Redesigning a nanobody against an antibiotic biosynthesis monooxygenase

The target is an antibiotic biosynthesis monooxygenase from Actinomycetota.

Target sequence: MIVVTEHRAGDDFLAPATQLLEVLAAAEGFISGQVGRSPDEPDIWIVSTRWRDVGSMRRGFGSFDAKVAAAPVMLSASDRVSAYEVLVQATPGELVDRSSDRA

Starting nanobody (both chains are numbered sequentially): EVQLVESGGGVVQPGGSLRLSCAASGSIGSIDVSAWYRQAPGKQRELVALITSDGRTHSADSVKGRFTISRVNAKDTVYLQMNSLRPEDTALYYCYMAVQRRSSFDNYWGQGTLVTVSS

The predicted pose of the binder on its target:
């Protein structure tokens, strides 16, 4: 599972977004996460996380600590769909079909 | 279209109390998180308190012990009891609800209710 949110915010976004990732990174089934900022539009940010499956993602975001940490981040979140199944994944020299999230 | 409607704001002296209410204008669905945020003049909007569907609460340190969030599940209504009010609590107070979907949430915001604490 992939979760990506887009935000319009100032430089004070980085601290709460980092704290949210720290809480999520302690959850079972968390794979990776990133806070990014557009170099061309430096008030545009993303928070991206990757999870083993839908269940691990829901439990990670569903924890009380994650909801508290997410509260300051959600202020600036766009109203776009944020949760995605991983259907194809590539690493250097490898392409993998990730159909387990489809079931 | 579902809207969140806040009420209960007003002008109050330091040390006073107010109770804010927020209700959904229609069937909103399964609420996962309800919260109050505030925005003081010239400041960023900040979390005041939140309550989860299982009743657990969190409050910002600046209001801990003075403000209490609560909800009535049957009416999709959330309250903020504000006691021992201070001038620094003067702000526009916004209601927020996150409603569960299968793999995501719908986020709802109210228009805000003004609280003025003046001596």
């Amino acid at each position: 599972m992939i979760v990506v949110t887009e935000h319009r915010a100032g430089d004070d976004f980085l601290a709460p977004a980092t704290q949210l990732l720290e809480v999520l990174a302690a959850a079972e089934g968390f794979i990776s996460g990133q806070v990014g900022r557009s170099p061309d539009e430096p008030d545009i940010w993303i928070v991206s996380t990757r999870w083993r499956d839908v269940g691990s993602m829901r439990r990670g975001f569903g924890s009380f600590d994650a909801k508290v940490a997410a509260a300051p981040v959600m202020l600036s979140a766009s109203d776009r769909v944020s949760a995605y199944e991983v259907l194809v994944q590539a690493t250097p020299g490898e392409l993998v079909d990730r159909s387990s999230d489809r079931a | 279209e579902v809207q969140l409607v806040e009420s209960g704001g007003g002008v109050v002296q330091p040390g006073g109390s107010l109770r804010l209410s927020c209700a959904a204008s229609g069937s909103i669905g399964s609420i996962d998180v309800s919260a109050w945020y505030r925005q003081a003049p010239g400041k960023q909007r900040e979390l005041v308190a939140l309550i989860t569907s299982d009743g657990r609460t969190h409050s910002a340190d600046s209001v801990k012990g003075r403000f209490t969030i609560s909800r009535v599940n049957a009416k999709d209504t959330v309250y903020l009891q504000m006691n021992s009010l201070r001038p620094e609590d003067t702000a526009l107070y916004y209601c927020y609800m996150a409603v569960q979907r299968r793999s995501s949430f719908d986020n709802y915001w109210g228009q805000g209710t003004l609280v003025t604490v003046s001596s």

All structures and binding effects here are computed predictions that only experiments could confirm.

The nanobody's CDR3 residue Arg102 hydrogen-bonds through its backbone to target Arg58, while Ser103 grazes target Met57, Arg58 and Ala83. What do Arg102Leu and Ser103Lys do together?

Result: The mutant matches the parent in silico, so the parent stays. Leu102 loses the hydrogen bond, while Lys103 rests against target Val54 and forms a salt bridge with Glu85. Nanobody Gln100 and Phe105 also gain contacts, so gains and losses may cancel.

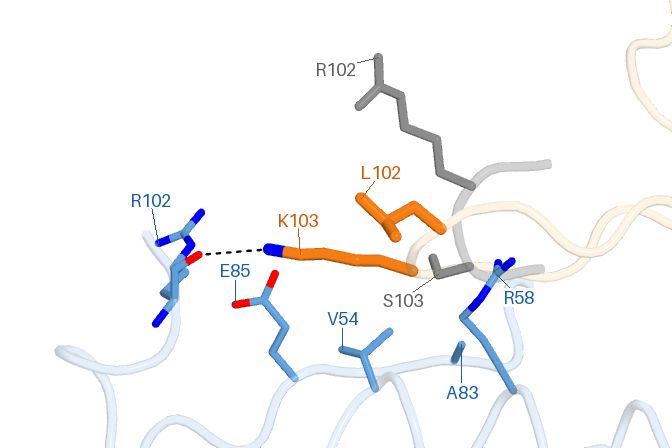
Arg102Leu and Ser103Lys, with old side chains gray, new ones orange, and target Val54, Arg58, Ala83, Glu85 and Arg102 blue. Here and below, any dashes link polar atoms that lie close in one sampled model; the text goes by what most predictions agree on, which may be fewer bonds.

What if Arg102Glu reverses the charge of the residue whose backbone bonds to target Arg58?

Result: Predicted binding is about the same, and the parent is retained. The hydrogen bond survives, as suits a contact made by the main chain.

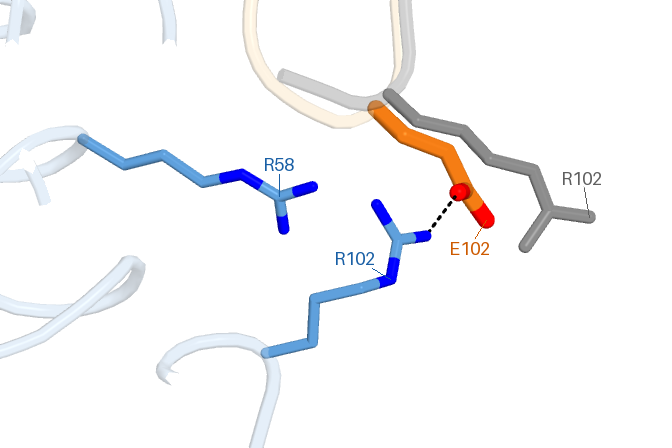
Nanobody Arg102Glu beside target Arg58 and Arg102.

Nanobody Ser103 only brushes target Met57, Arg58 and Ala83. How does the much bulkier Ser103Trp fare?

Result: It ties with the parent in silico and is set aside. Trp103 lies against target Val54, Asp101 and Arg102, but covering this patch apparently adds little.

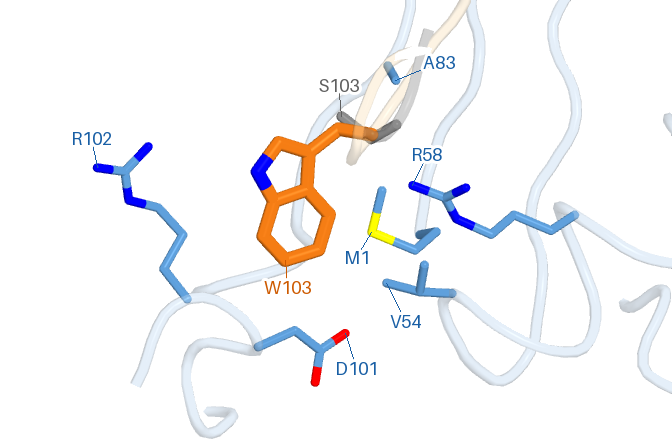
Ser103Trp among target Val54, Arg58, Ala83, Asp101 and Arg102.

In CDR2, Arg56 leans on target Phe64 and His58 on target Val68. What follows from Arg56Ser with His58Arg?

Result: The mutant underperforms badly in silico and is discarded. No reliable bound arrangement emerges. Lost packing over these hydrophobic residues is a plausible cause, though neither substitution can be blamed alone.

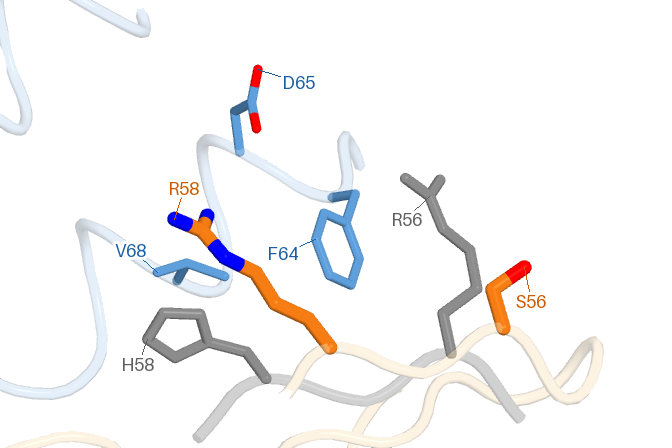
Arg56Ser and His58Arg near target Phe64, Asp65 and Val68.

Thr52, also in CDR2, sits against target Phe64. What is the effect of Thr52Tyr?

Result: In silico, it underperforms by a wide margin, and threonine stays. The nanobody cannot be placed with confidence, perhaps because a tyrosine ring needs more room than this site offers.

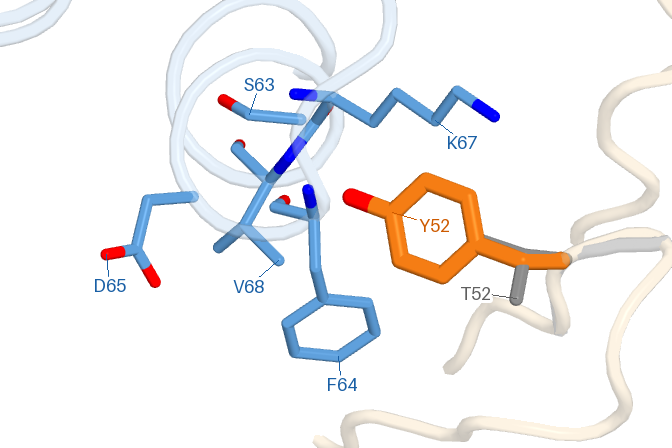
Thr52Tyr overlaid on the parent's pose, with target Ser63, Phe64, Asp65, Lys67 and Val68.

Arg102Lys keeps the positive charge at the nanobody's backbone contact with target Arg58. How does it compare?

Result: The two are level in silico, so the parent stands. Lysine keeps the hydrogen bond, as glutamate does, suggesting that this contact is indifferent to charge.

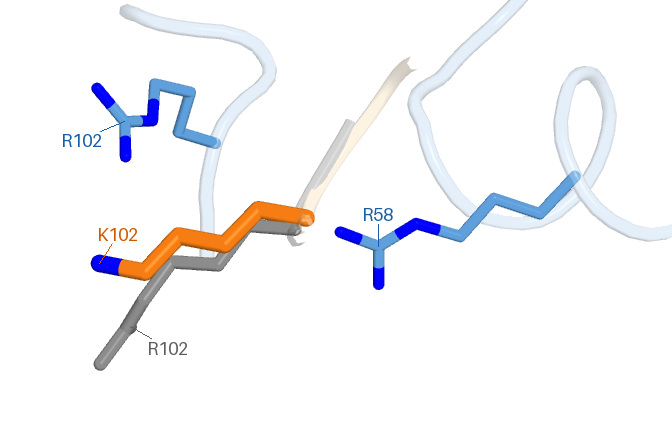
Nanobody Arg102Lys beside target Arg58 and Arg102.

CDR2 residue Thr57 makes only glancing contact with target Phe64. What does the more hydrophobic Thr57Ile do?

Result: The prediction hardly moves, and the substitution is dropped. Isoleucine also just skims Phe64, so it probably buries little extra surface.

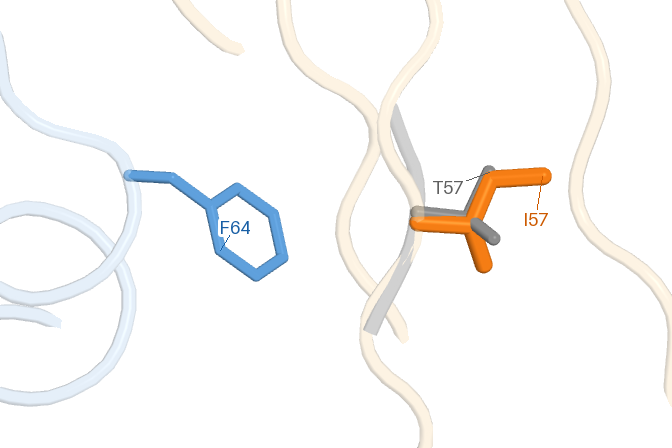
Thr57Ile next to target Phe64.

Val33 in CDR1 rests on target Lys67, and Leu50 in CDR2 on target Val68. What happens with Val33Leu plus Leu50Asn?

Result: This pair severely underperforms the parent in silico and is rejected. Without a dependable model of the complex, the cause is uncertain: leucine may crowd Lys67, or polar asparagine may suit Val68 poorly.

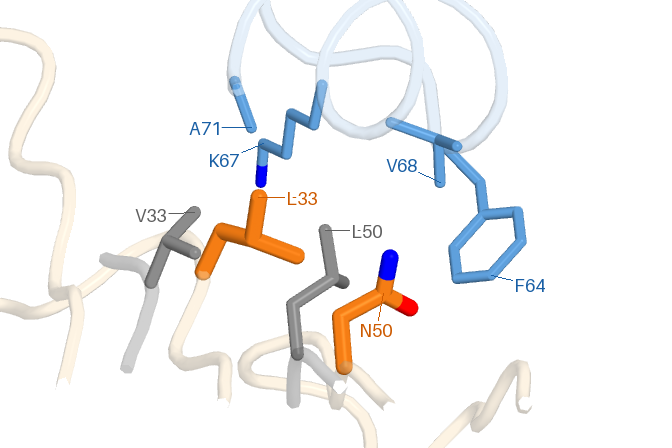
Val33Leu and Leu50Asn with target Phe64, Lys67, Val68 and Ala71.

At the base of CDR3, Tyr96 lightly touches target Met74. Does Tyr96Trp change anything?

Result: The mutant is on a par with the parent in silico and is not kept. The larger ring finds no lasting contact, which suggests that this position contributes little.

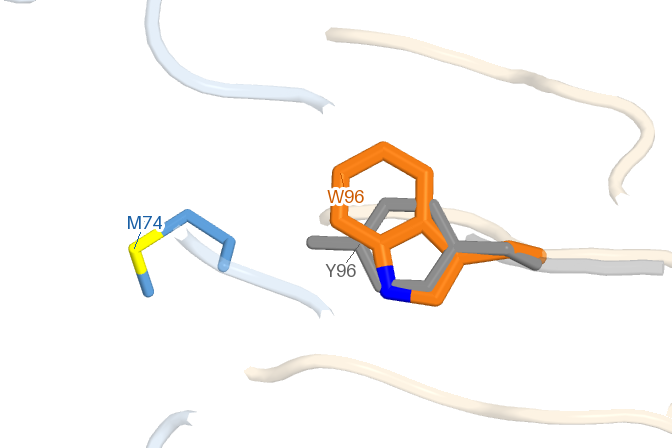
Tyr96Trp near target Met74.

Ser53 in CDR2 has no consistent contact with the target. How does Ser53Asp perform?

Result: It outperforms the parent in silico and takes its place. Asp53 forms a salt bridge with target Lys67, against which nanobody Thr52 now also packs. That lysine already pairs with nanobody Asp32, and further negative charge around it probably explains the gain.

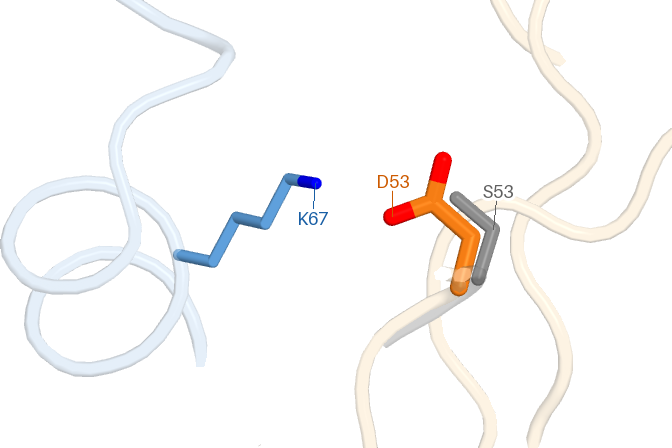
Ser53Asp beside target Lys67.

CDR3 residue Phe105 shares a main-chain hydrogen bond with target Val81. What comes of Phe105Trp?

Result: The mutant outperforms in silico, so the parent now carries Asp53 and Trp105. Tryptophan preserves the bond and nestles against target Met57, Phe61 and Val81. Its broader ring likely fills this hydrophobic patch more fully.

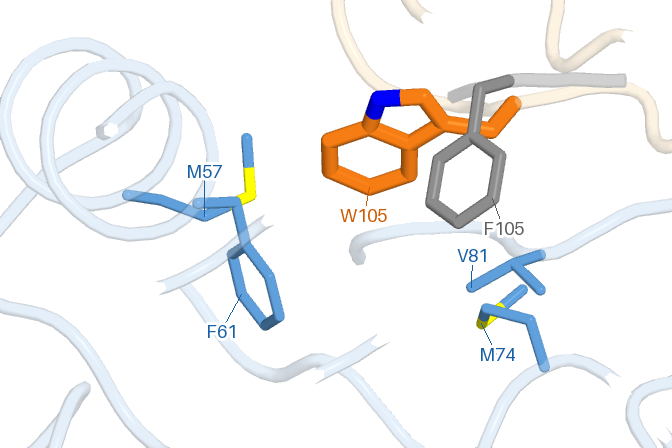
Phe105Trp among target Met57, Phe61, Met74 and Val81.

Nanobody Arg102 still bonds through its backbone to target Arg58, and Ser104 lies against target Ser82. What about Arg102Glu combined with Ser104Gly?

Result: Together they outperform the parent in silico, and both are carried forward. Glu102 keeps the backbone bond and adds a salt bridge to the target's Arg102, while Gly104 makes only faint contact. Nanobody Arg101 now packs along target Arg80 and bonds to the Val81 backbone, although Ser103 loses a main-chain bond to target Ala83 and Trp105 its packing on target Met57. Since Arg102Glu alone is neutral in an earlier parent, glycine may let the loop rearrange, but its role is not isolated.

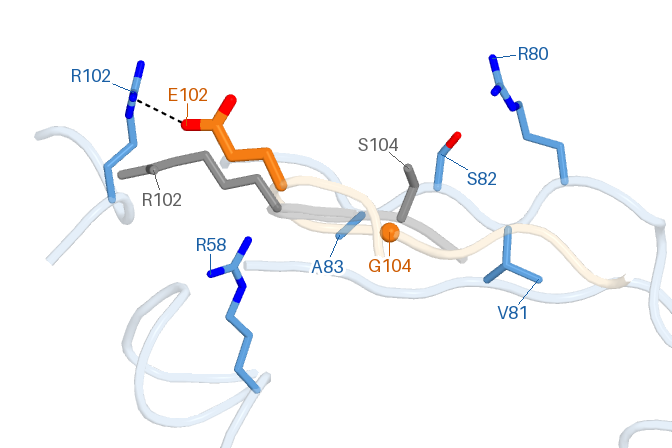
Nanobody Arg102Glu and Ser104Gly with target Arg58, Arg80, Val81, Ser82, Ala83 and Arg102.

Nanobody Gly104 skims target Val81, Ser82 and Ala83. How does Gly104Phe compare?

Result: The mutant underperforms in silico, so glycine remains. Phe104 packs against target Arg80 and Ser82, and the contacts with Ala83 and Met57 return, but nanobody Arg101 lets go of target Arg80 and Val81. The ring may force a less favorable loop shape.

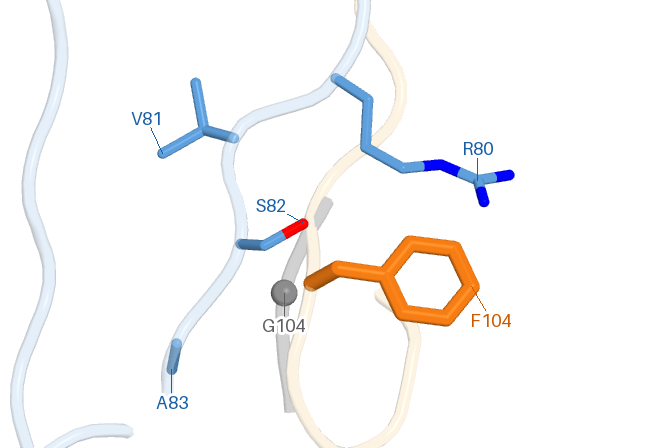
Gly104Phe alongside target Arg80, Val81, Ser82 and Ala83.

Gln100 in CDR3 just reaches target Arg58. What does Gln100Asp do?

Result: It underperforms the parent in silico and is dropped. Asp100 makes a salt bridge with Arg58, and nanobody Ser103 regains its bond to target Ala83, so the contacts do not explain the loss. The cost of stripping water from the new charge is one possibility.

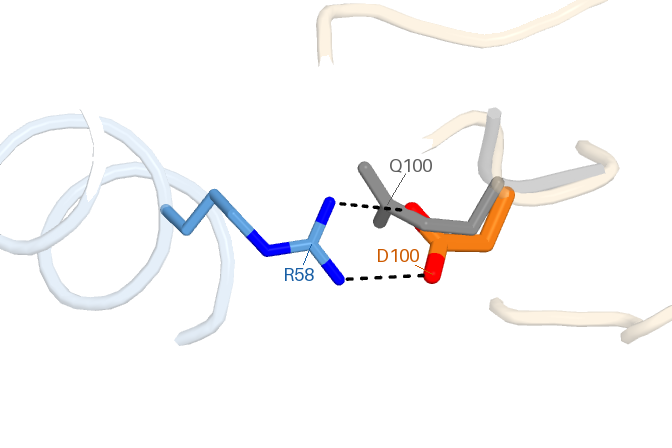
Gln100Asp next to target Arg58.

Nanobody Val33 packs against target Lys67, while Arg101 bonds to the backbone of target Val81 and lies along Arg80 despite their like charges. What is the outcome of Val33Ala with Arg101Asn?

Result: The mutant greatly underperforms in silico, leaving the parent in place. Ala33 scarcely reaches Lys67, Asn101 only grazes target Arg58 and Arg80, and nanobody Leu50 loses its packing on target Val68. These losses seem to outweigh new hydrogen bonds to target Lys67 and Ala83, though either substitution could be responsible.

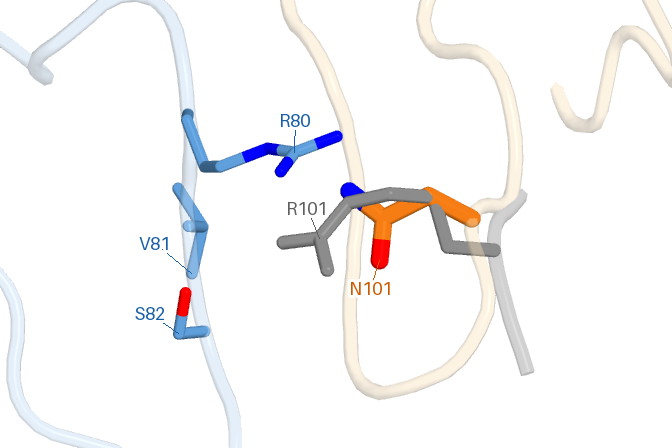
Arg101Asn with target Arg80, Val81 and Ser82.

Asp32 in CDR1 forms a salt bridge with target Lys67. What happens with the uncharged Asp32Leu?

Result: Computed binding is essentially unchanged, and Asp32 is kept. Leu32 bonds to Lys67 through its backbone, nanobody Arg101 switches its hydrogen bond from target Val81 to Ser82, and Trp105 reaches target Met74. These contacts, along with nanobody Asp53, may make up for the lost bridge.

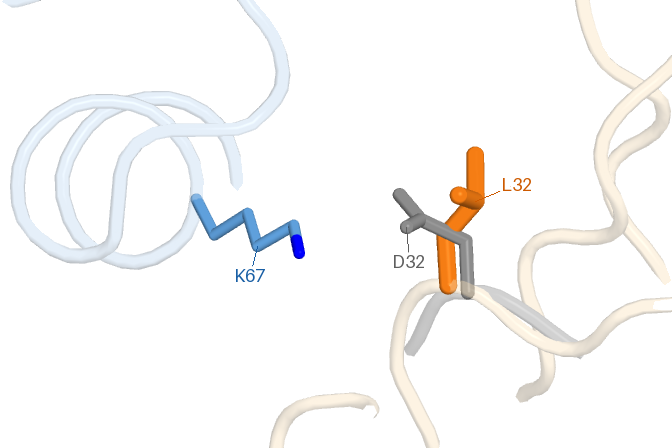
Asp32Leu beside target Lys67.

The best design overall carries Ser53Asp, Arg102Glu, Ser104Gly and Phe105Trp. It far outperforms the starting nanobody in silico, and its interface is predicted with confidence.

Final sequence: EVQLVESGGGVVQPGGSLRLSCAASGSIGSIDVSAWYRQAPGKQRELVALITDDGRTHSADSVKGRFTISRVNAKDTVYLQMNSLRPEDTALYYCYMAVQRESGWDNYWGQGTLVTVSS

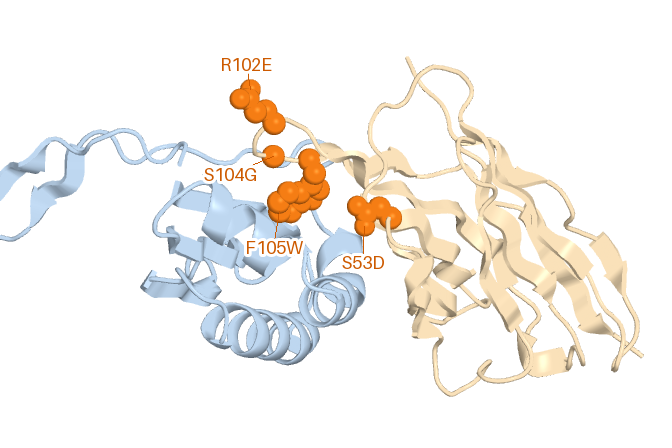
The final complex, with the target pale blue, the nanobody pale orange, and side chains that differ from the start as orange spheres.

The predictions favor a binder that fits closely over target Phe64, Lys67 and Val68, using Val33, Leu50, Thr52, Arg56 and His58, with an acidic residue at 53 facing the lysine. Framework residues Tyr37, Arg45, Leu47 and Trp109 cover target Ala71 and Leu75, although no mutant tests them. In CDR3, the favored combination is a large aromatic at 105 for the patch around target Phe61 and Val81, glutamate at 102 together with glycine at 104, and the long Arg101 along target Arg80. Nanobody Asp106 also pairs with that arginine, and Asn107 bonds to the adjoining target backbone.

The predictions disfavor bulky rings at nanobody positions 52 and 104, aspartate at 100, and paired substitutions that disturb the packing around target Phe64 to Val68. Larger side chains at 57, 96 and 103 bring no predicted benefit, so an added contact need not mean a better design.